Minibinder design against Thalassotalea DsrH

Target, the sulfur relay protein DsrH (possibly one domain of it): MSTLHLIRGSALNNNFDHYQSLVSVDDDVILMDDGCYNVNILWLATLSTNRIFVVTEHMQARGLTVPEGVMEITAKQLPKQLFKHTNNITWT

Starting binder, 93 residues: SSFFDFLKKFMKSPVGNFLYTILYIFSPYVKDDPDLYKQHLDYFKKNVKNFSPEDRKELYKLLQKAYDHAANDPSLKKFLEDLLEFVKENINN

Co-folded model of the target and the binder:
Amino acid sequence: MSTLHLIRGSALNNNFDHYQSLVSVDDDVILMDDGCYNVNILWLATLSTNRIFVVTEHMQARGLTVPEGVMEITAKQLPKQLFKHTNNITWT
Amino acid sequence: SSFFDFLKKFMKSPVGNFLYTILYIFSPYVKDDPDLYKQHLDYFKKNVKNFSPEDRKELYKLLQKAYDHAANDPSLKKFLEDLLEFVKENINN
């Protein structure tokens, strides 16, 4: 059993503390839209999962570079990411 | 301001957050691909079967509100009709 976390906003503009505690080791985290601005934020390394993804098209639109340890998916792959998990939570 | 600004009001509950995610992914990525449409609908159905009857009742009310607010998007309205039909048929199961 695992949860997909969709982070759509920047932690600089949103309080995500209550969501961070919901992340389990088997979960996936996808940074998308303005959530891509979180890609170099230190608290990402403190999450229970190391499965951190970014949406390639959203990163390119923002001029952001994908750091080591972060995986990429395409925007077309987003719906299928839901199907891999039994639950989902959007952070906004 | 849009349909999704309205839906953000639902996100205070786990049921509302679930519905928001289903609809948020549907509109830009799913609606024009028949295979993804079916898989997205099946994902919704599988999750709803694991809900309590109380959560399915909440979901039904939220779907009705979303449907009423989904003006001028035929694909979204059709999807919401499919979701409403399933939840109505399973609301007490």

The site combines a largely nonpolar helical patch on the target (A75, L78, P79, L82, F83) with strand residues L6, M32, N88, I89 and T90 and loop residues R8, D33 and T92. Binder helix 2 lies against the strands, the following loop reaches target P79, and helix 3 covers target F83. All structures and binding outcomes here come from computation, not experiment. Each variant is built on, and compared with, the best design so far, called the incumbent. Swaps always refer to binder residues.

1. Following Y24F, the target is predicted to be bound far better than by the starting design. In helix 2, Y24 hydrogen-bonds to target R8 and D33 and rests against R8 and M32. Phenylalanine gives up the bonds, keeps the packing and also reaches target L6 and T90. The hydroxyl's bonds may not repay the cost of shedding water in this partly nonpolar spot. Y24F is carried forward.

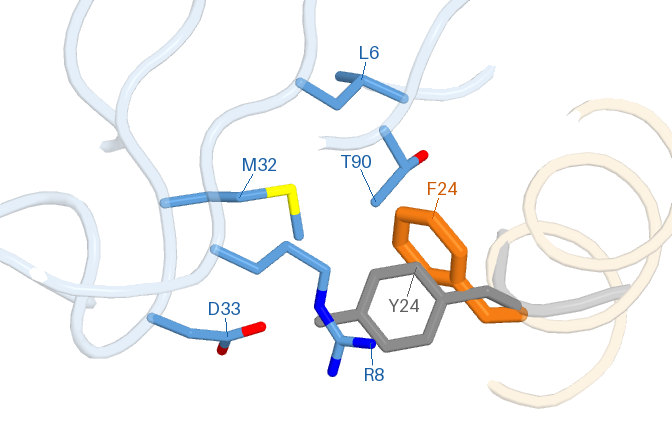
Y24F beside target L6, R8, M32, D33 and T90, with the old side chain gray, the new one orange and target residues blue. Only one of the repeated predictions is pictured each time, with dashes for its possible hydrogen bonds; the text counts only contacts that most of the models share.

2. Carrying K8R and V30L, the binder is greatly impaired in predicted binding. K8 in helix 1 only grazes target T92, while V30 in the loop sits against target P79. Neither replacement holds a steady contact, and binder Y29 loses target A75 and L78. The longer leucine may unsettle the loop, though the swaps are not tested separately. The incumbent stays.

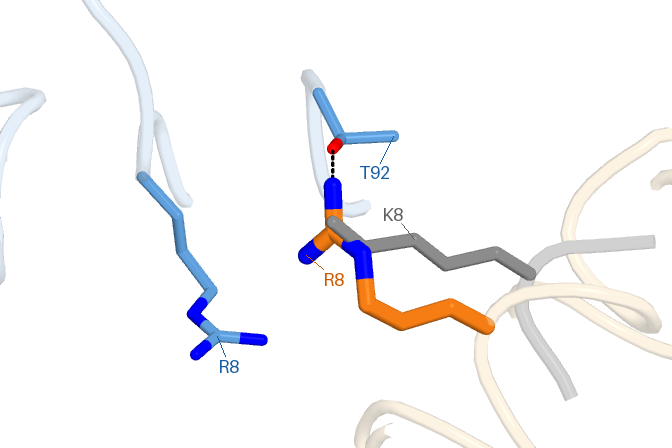
K8R on the binder, with target R8 and T92.

3. H40M with H69K leaves the design a stronger predicted binder. H40 in helix 3 hardly reaches target L82 and F83, whereas methionine settles against both, as suits a flexible, nonpolar side chain. Position 69 in helix 4 has no steady target contact before or after. The contacts point to M40, but no variant isolates it. Both swaps are kept.

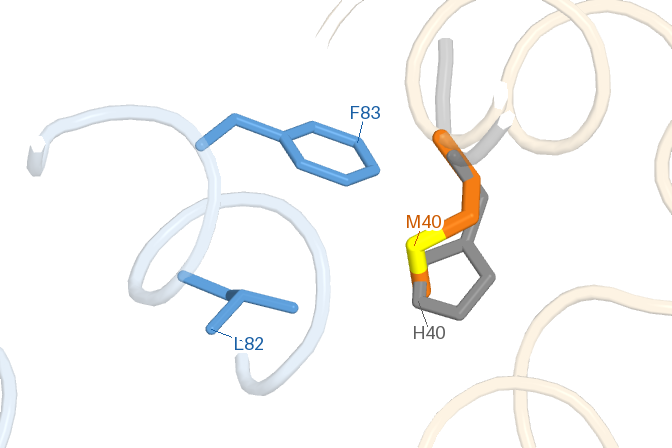
H40M with target L82 and F83.

4. Of the incumbent and the Y20E, Q39G variant, the better predicted binder is the incumbent, by a wide margin. Y20 in helix 2 hydrogen-bonds to target R8 and lies against T90; glutamate offers only a salt bridge to R8. Glycine in helix 3 gives up most of the contact between Q39 and target F83. The binder shifts, with M11 leaving target T90 and N17 leaving target I89. The charge pair evidently does not make up for these changes.

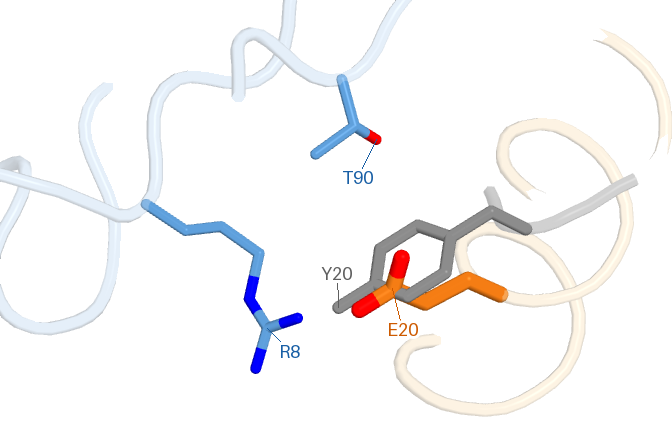
Y20E with target R8 and T90.

5. Following Q39G and N47G, both in helix 3, the target is expected to be bound better than by the incumbent. G39 again only brushes target F83. N47 lightly touches target T86 and N87, and glycine retains just the touch on T86. Binder Y43, however, now lies against both and hydrogen-bonds to the N87 backbone, so trimming side chains may let the helix seat more closely. Both swaps are kept. Since Q39G is tolerated here, Y20E is the likelier liability in variant 4.

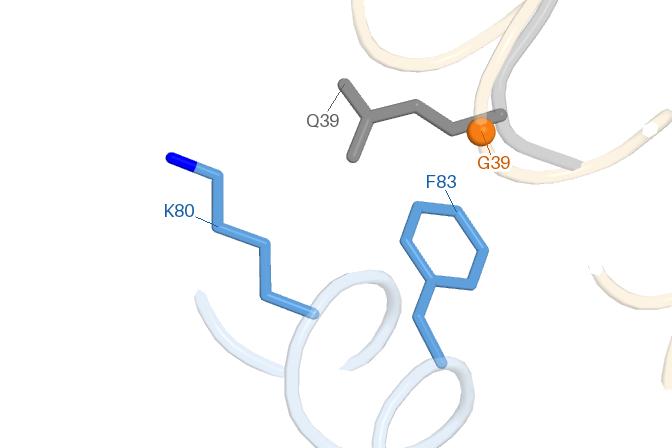
Q39G with target K80 and F83.

6. Carrying G47F, the binder is severely impaired in modelled binding. The ring makes real contact with target T86 and N87, unlike glycine. But binder Y43 loses T86 and its bond to the N87 backbone, and binder T21 loses its bond to target N88. Bulk here seems to displace more useful interactions than it adds. G47 stays.

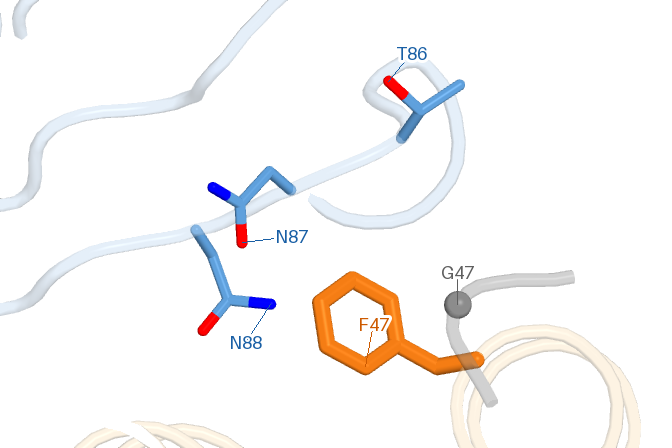
G47F with target T86, N87 and N88.

7. F18L leaves the design a much weaker predicted binder. F18 in helix 2 only skims target N87 and N88, yet with leucine the complex cannot be modelled reliably. Such slight contacts do not explain the result; the ring may support the binder's own fold. F18 stays.

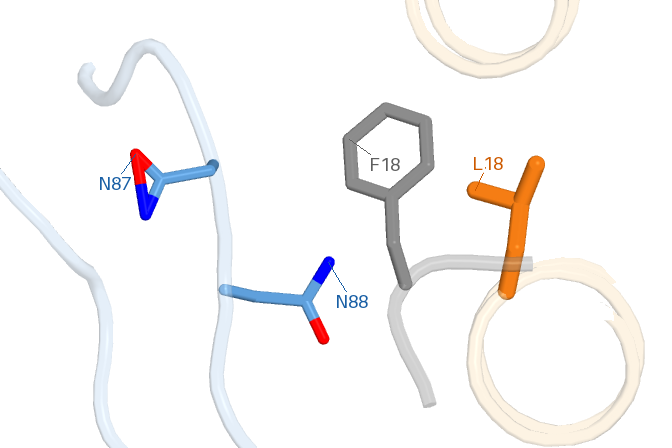
F18L with target N87 and N88.

8. Between the incumbent and the M11Q, M40L variant, the prediction favors the incumbent. M11 in helix 1 lies against target T90 and T92. Glutamine stays on T92 and hydrogen-bonds to it and to the T90 backbone. L40 keeps target F83 but not L82, and binder K46 loses its bonds to the backbone of target F83 and H85. Branched leucine may lack methionine's reach, though either swap could be responsible.

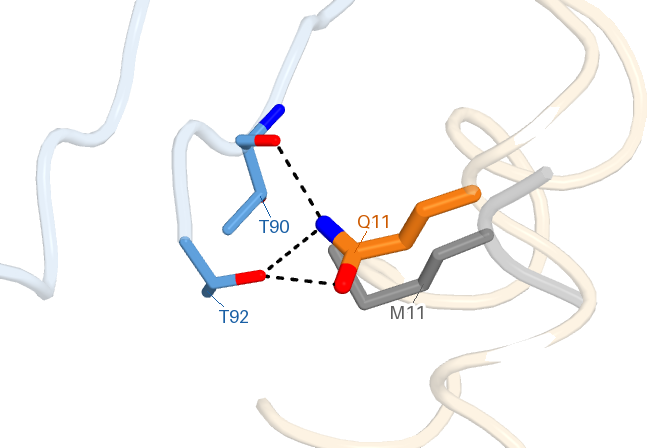
M11Q with target T90 and T92.

9. Following M11H and Y29I, the target is predicted to be bound far worse than by the incumbent. Histidine keeps target T92 but loses T90. In the loop, isoleucine retains the contacts of Y29 with target A75, L78 and P79 and adds K76. Further off, binder Y43 loses target T86 and N87, including the backbone bond. The pair may alter how the whole binder sits, and neither swap is kept.

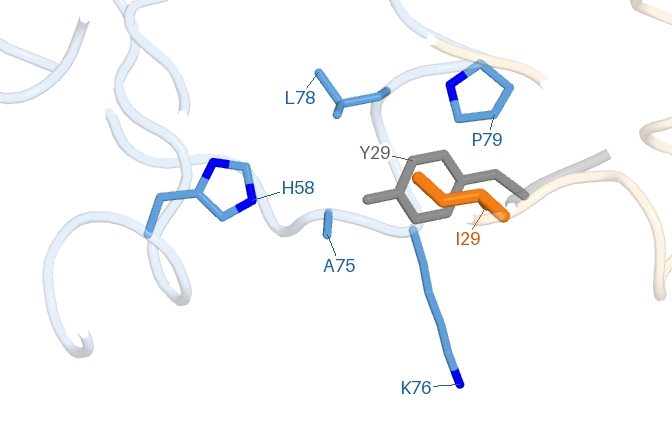
Y29I with target H58, A75, K76, L78 and P79.

10. Carrying L36N and K46G, both in helix 3, the binder is essentially unchanged in computed binding. L36 rests on target P79 and K80; asparagine keeps P79 and hydrogen-bonds to K80. Glycine removes the bonds from K46 to the backbone of target F83 and H85, along with its contact with T86. These interactions may be dispensable, or the swaps may offset each other. The incumbent stays.

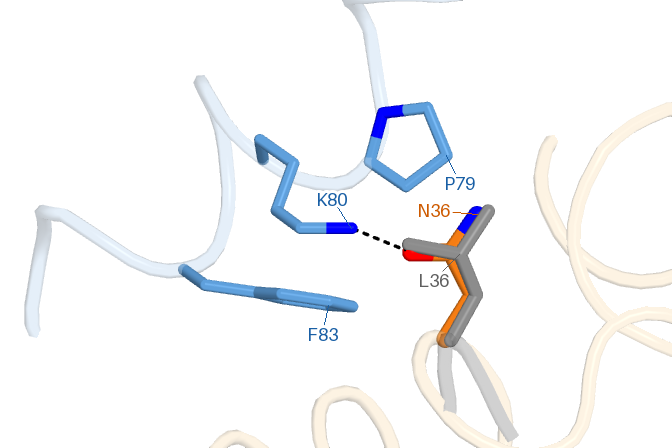
L36N with target P79, K80 and F83.

11. F24Y with G39Q, restoring two starting residues, leaves the design a far weaker predicted binder. Like F24, tyrosine lies against target R8 and M32, and it adds a bond to D33. Glutamine regains firm contact with target F83. Meanwhile binder N17 loses target I89, and binder Y29 loses target A75 and L78. The local gains seem to come at the expense of fit elsewhere, and the incumbent stays.

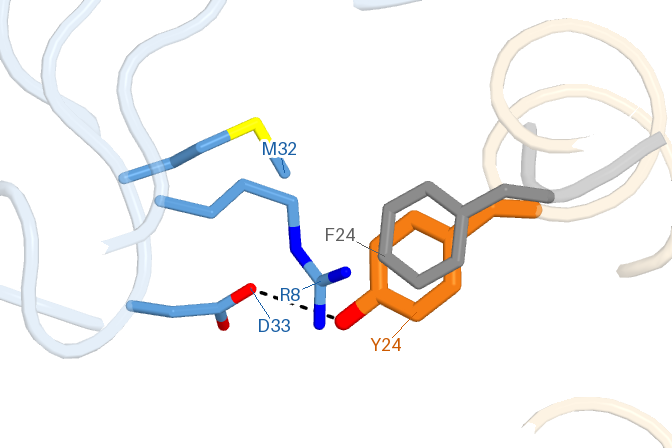
F24Y with target R8, M32 and D33.

12. Of the incumbent and the I22E, M40L variant, the incumbent is expected to bind much better. I22 in helix 2 just grazes target N88, and glutamate has no lasting contact. As in variant 8, L40 loses target L82 and binder K46 loses its bonds to the target backbone. The larger drop here may reflect a charge where the binder's fold needs a nonpolar residue, but I22E is not tested alone.

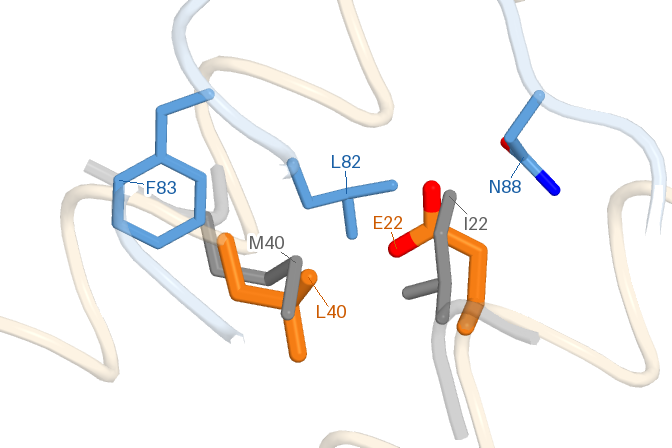
M40L and I22E with target L82, F83 and N88.

13. Following F24Y and G39E, the target is predicted to be bound much less well than by the incumbent. Tyrosine keeps the ring contacts and hydrogen-bonds to target R8 and D33. Glutamate lies against target F83 and forms a salt bridge with K80. Yet binder Y29 again loses target A75 and L78, and binder V30 leaves target P79. As in variant 11, the pair appears to unseat the loop, and it is dropped.

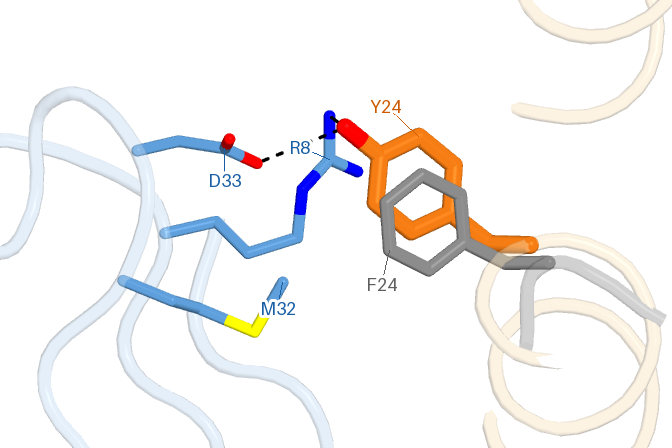
F24Y with target R8, M32 and D33.

14. Carrying F24Y and N50Y, the binder is about level with the incumbent in predicted binding. Y24 bonds to target R8 and D33 but loses M32. In helix 3, N50 touches target M1, and tyrosine extends the contact to T86. Y50 may offset a cost of Y24. Alternatively, Y24 may cost little in this background, with position 39 behind much of the loss in variants 11 and 13. The incumbent stays.

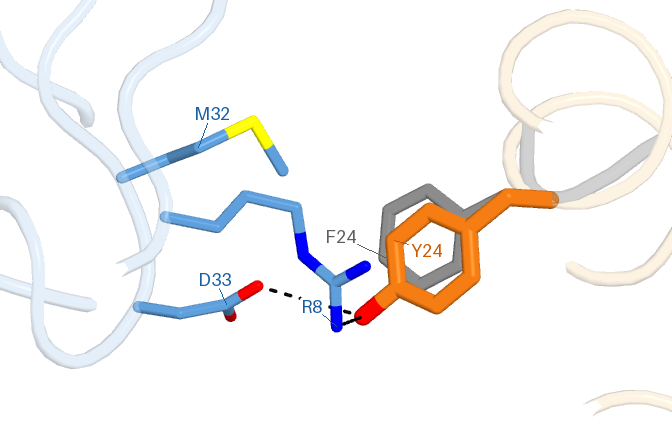
F24Y with target R8, M32 and D33.

15. T21V leaves the design a far weaker predicted binder. T21 in helix 2 nestles against target N88 and hydrogen-bonds to N88 and T90. Valine has nearly the same shape but no hydroxyl, and the variant has no dependable placement on the target. Unlike the hydroxyl at position 24, this one appears to anchor the interface. T21 stays.

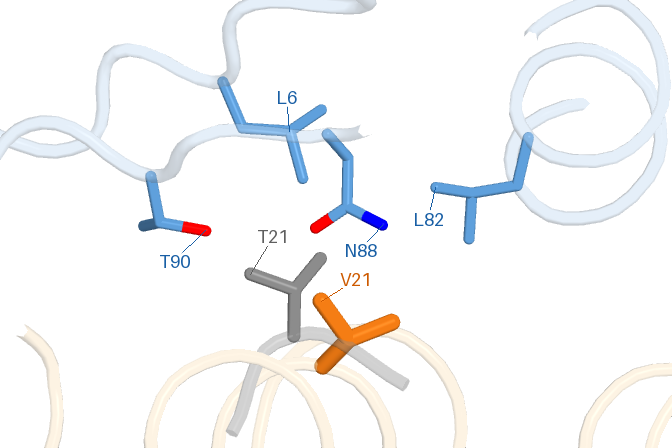
T21V with target L6, L82, N88 and T90.

16. Of the incumbent and the N17S, M40F variant, the incumbent is by far the better predicted binder. N17 in helix 2 lies along target I89 and T90 and bonds to the T90 backbone, while M40 covers target L82 and F83. With both swapped, no trustworthy binding arrangement emerges. Serine may be too short or phenylalanine too rigid and bulky; the variant cannot distinguish these.

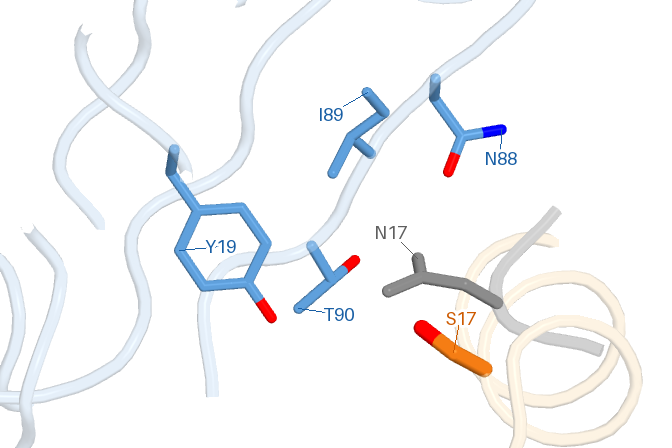
N17S with target Y19, N88, I89 and T90.

17. Following N17D and F24L, the target is expected to be bound far worse than by the incumbent. Aspartate loses target I89 and T90, including the backbone bond, and merely brushes N88. Leucine keeps the contacts of F24 with target R8 and M32, while binder Y29 loses target L78 and P79. Aspartate lacks asparagine's hydrogen-bond donor, a plausible cause, though F24L may contribute. Neither is kept.

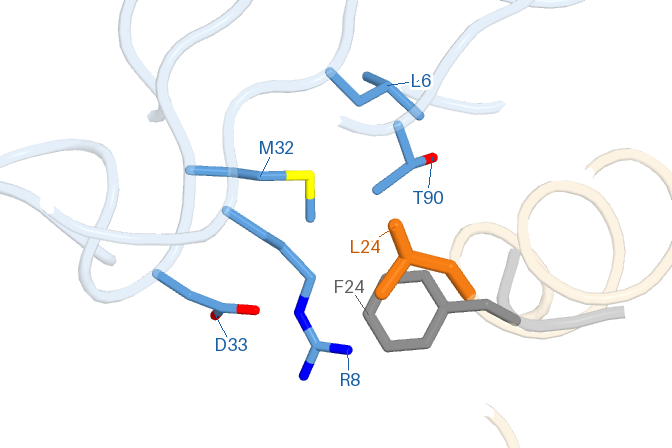
F24L with target L6, R8, M32, D33 and T90.

The best design overall is variant 5, which carries Y24F, Q39G, H40M, N47G and H69K. It is predicted to bind far better than the starting design, and its interface is modelled with confidence.

Final binder: SSFFDFLKKFMKSPVGNFLYTILFIFSPYVKDDPDLYKGMLDYFKKGVKNFSPEDRKELYKLLQKAYDKAANDPSLKKFLEDLLEFVKENINN

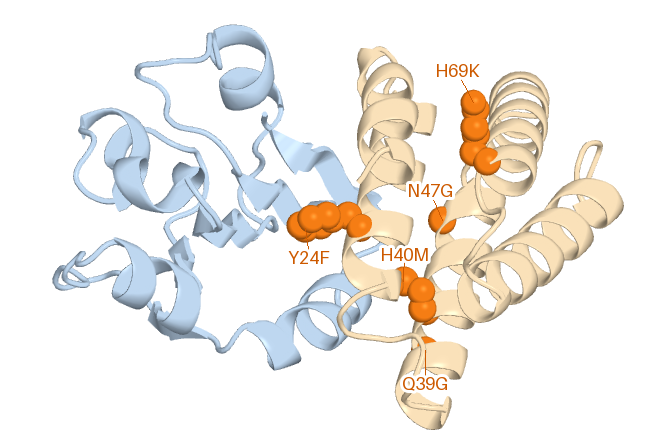
The final complex, with the target pale blue, the binder pale orange and side chains that differ from the start as orange spheres.

Along the target's strands, the predictions favor precise polar contacts: threonine at binder position 21 for target N88 and T90 and, less certainly, asparagine at 17 for the T90 backbone. They favor phenylalanine at 24 against target R8 and M32, although tyrosine holds level when paired with Y50. F18 is worth keeping despite its slight contact. Binder M11 on target T90 and T92, and binder Y20 on target R8, also belong to the favored set, but are only ever swapped in pairs.

On the helical patch, the predictions favor nonpolar cover, with binder Y29 and V30 around target P79 and a flexible methionine at 40 over target L82 and F83. Binder Y43 spans target L82, F83 and H85 to N88, apparently helped by small residues at 39 and 47. Positions 36, 46 and 50 look more permissive. The predictions argue against bulk at 47, loss of the hydroxyl at 21, and new hydrogen bonds or salt bridges that come at the price of fit elsewhere.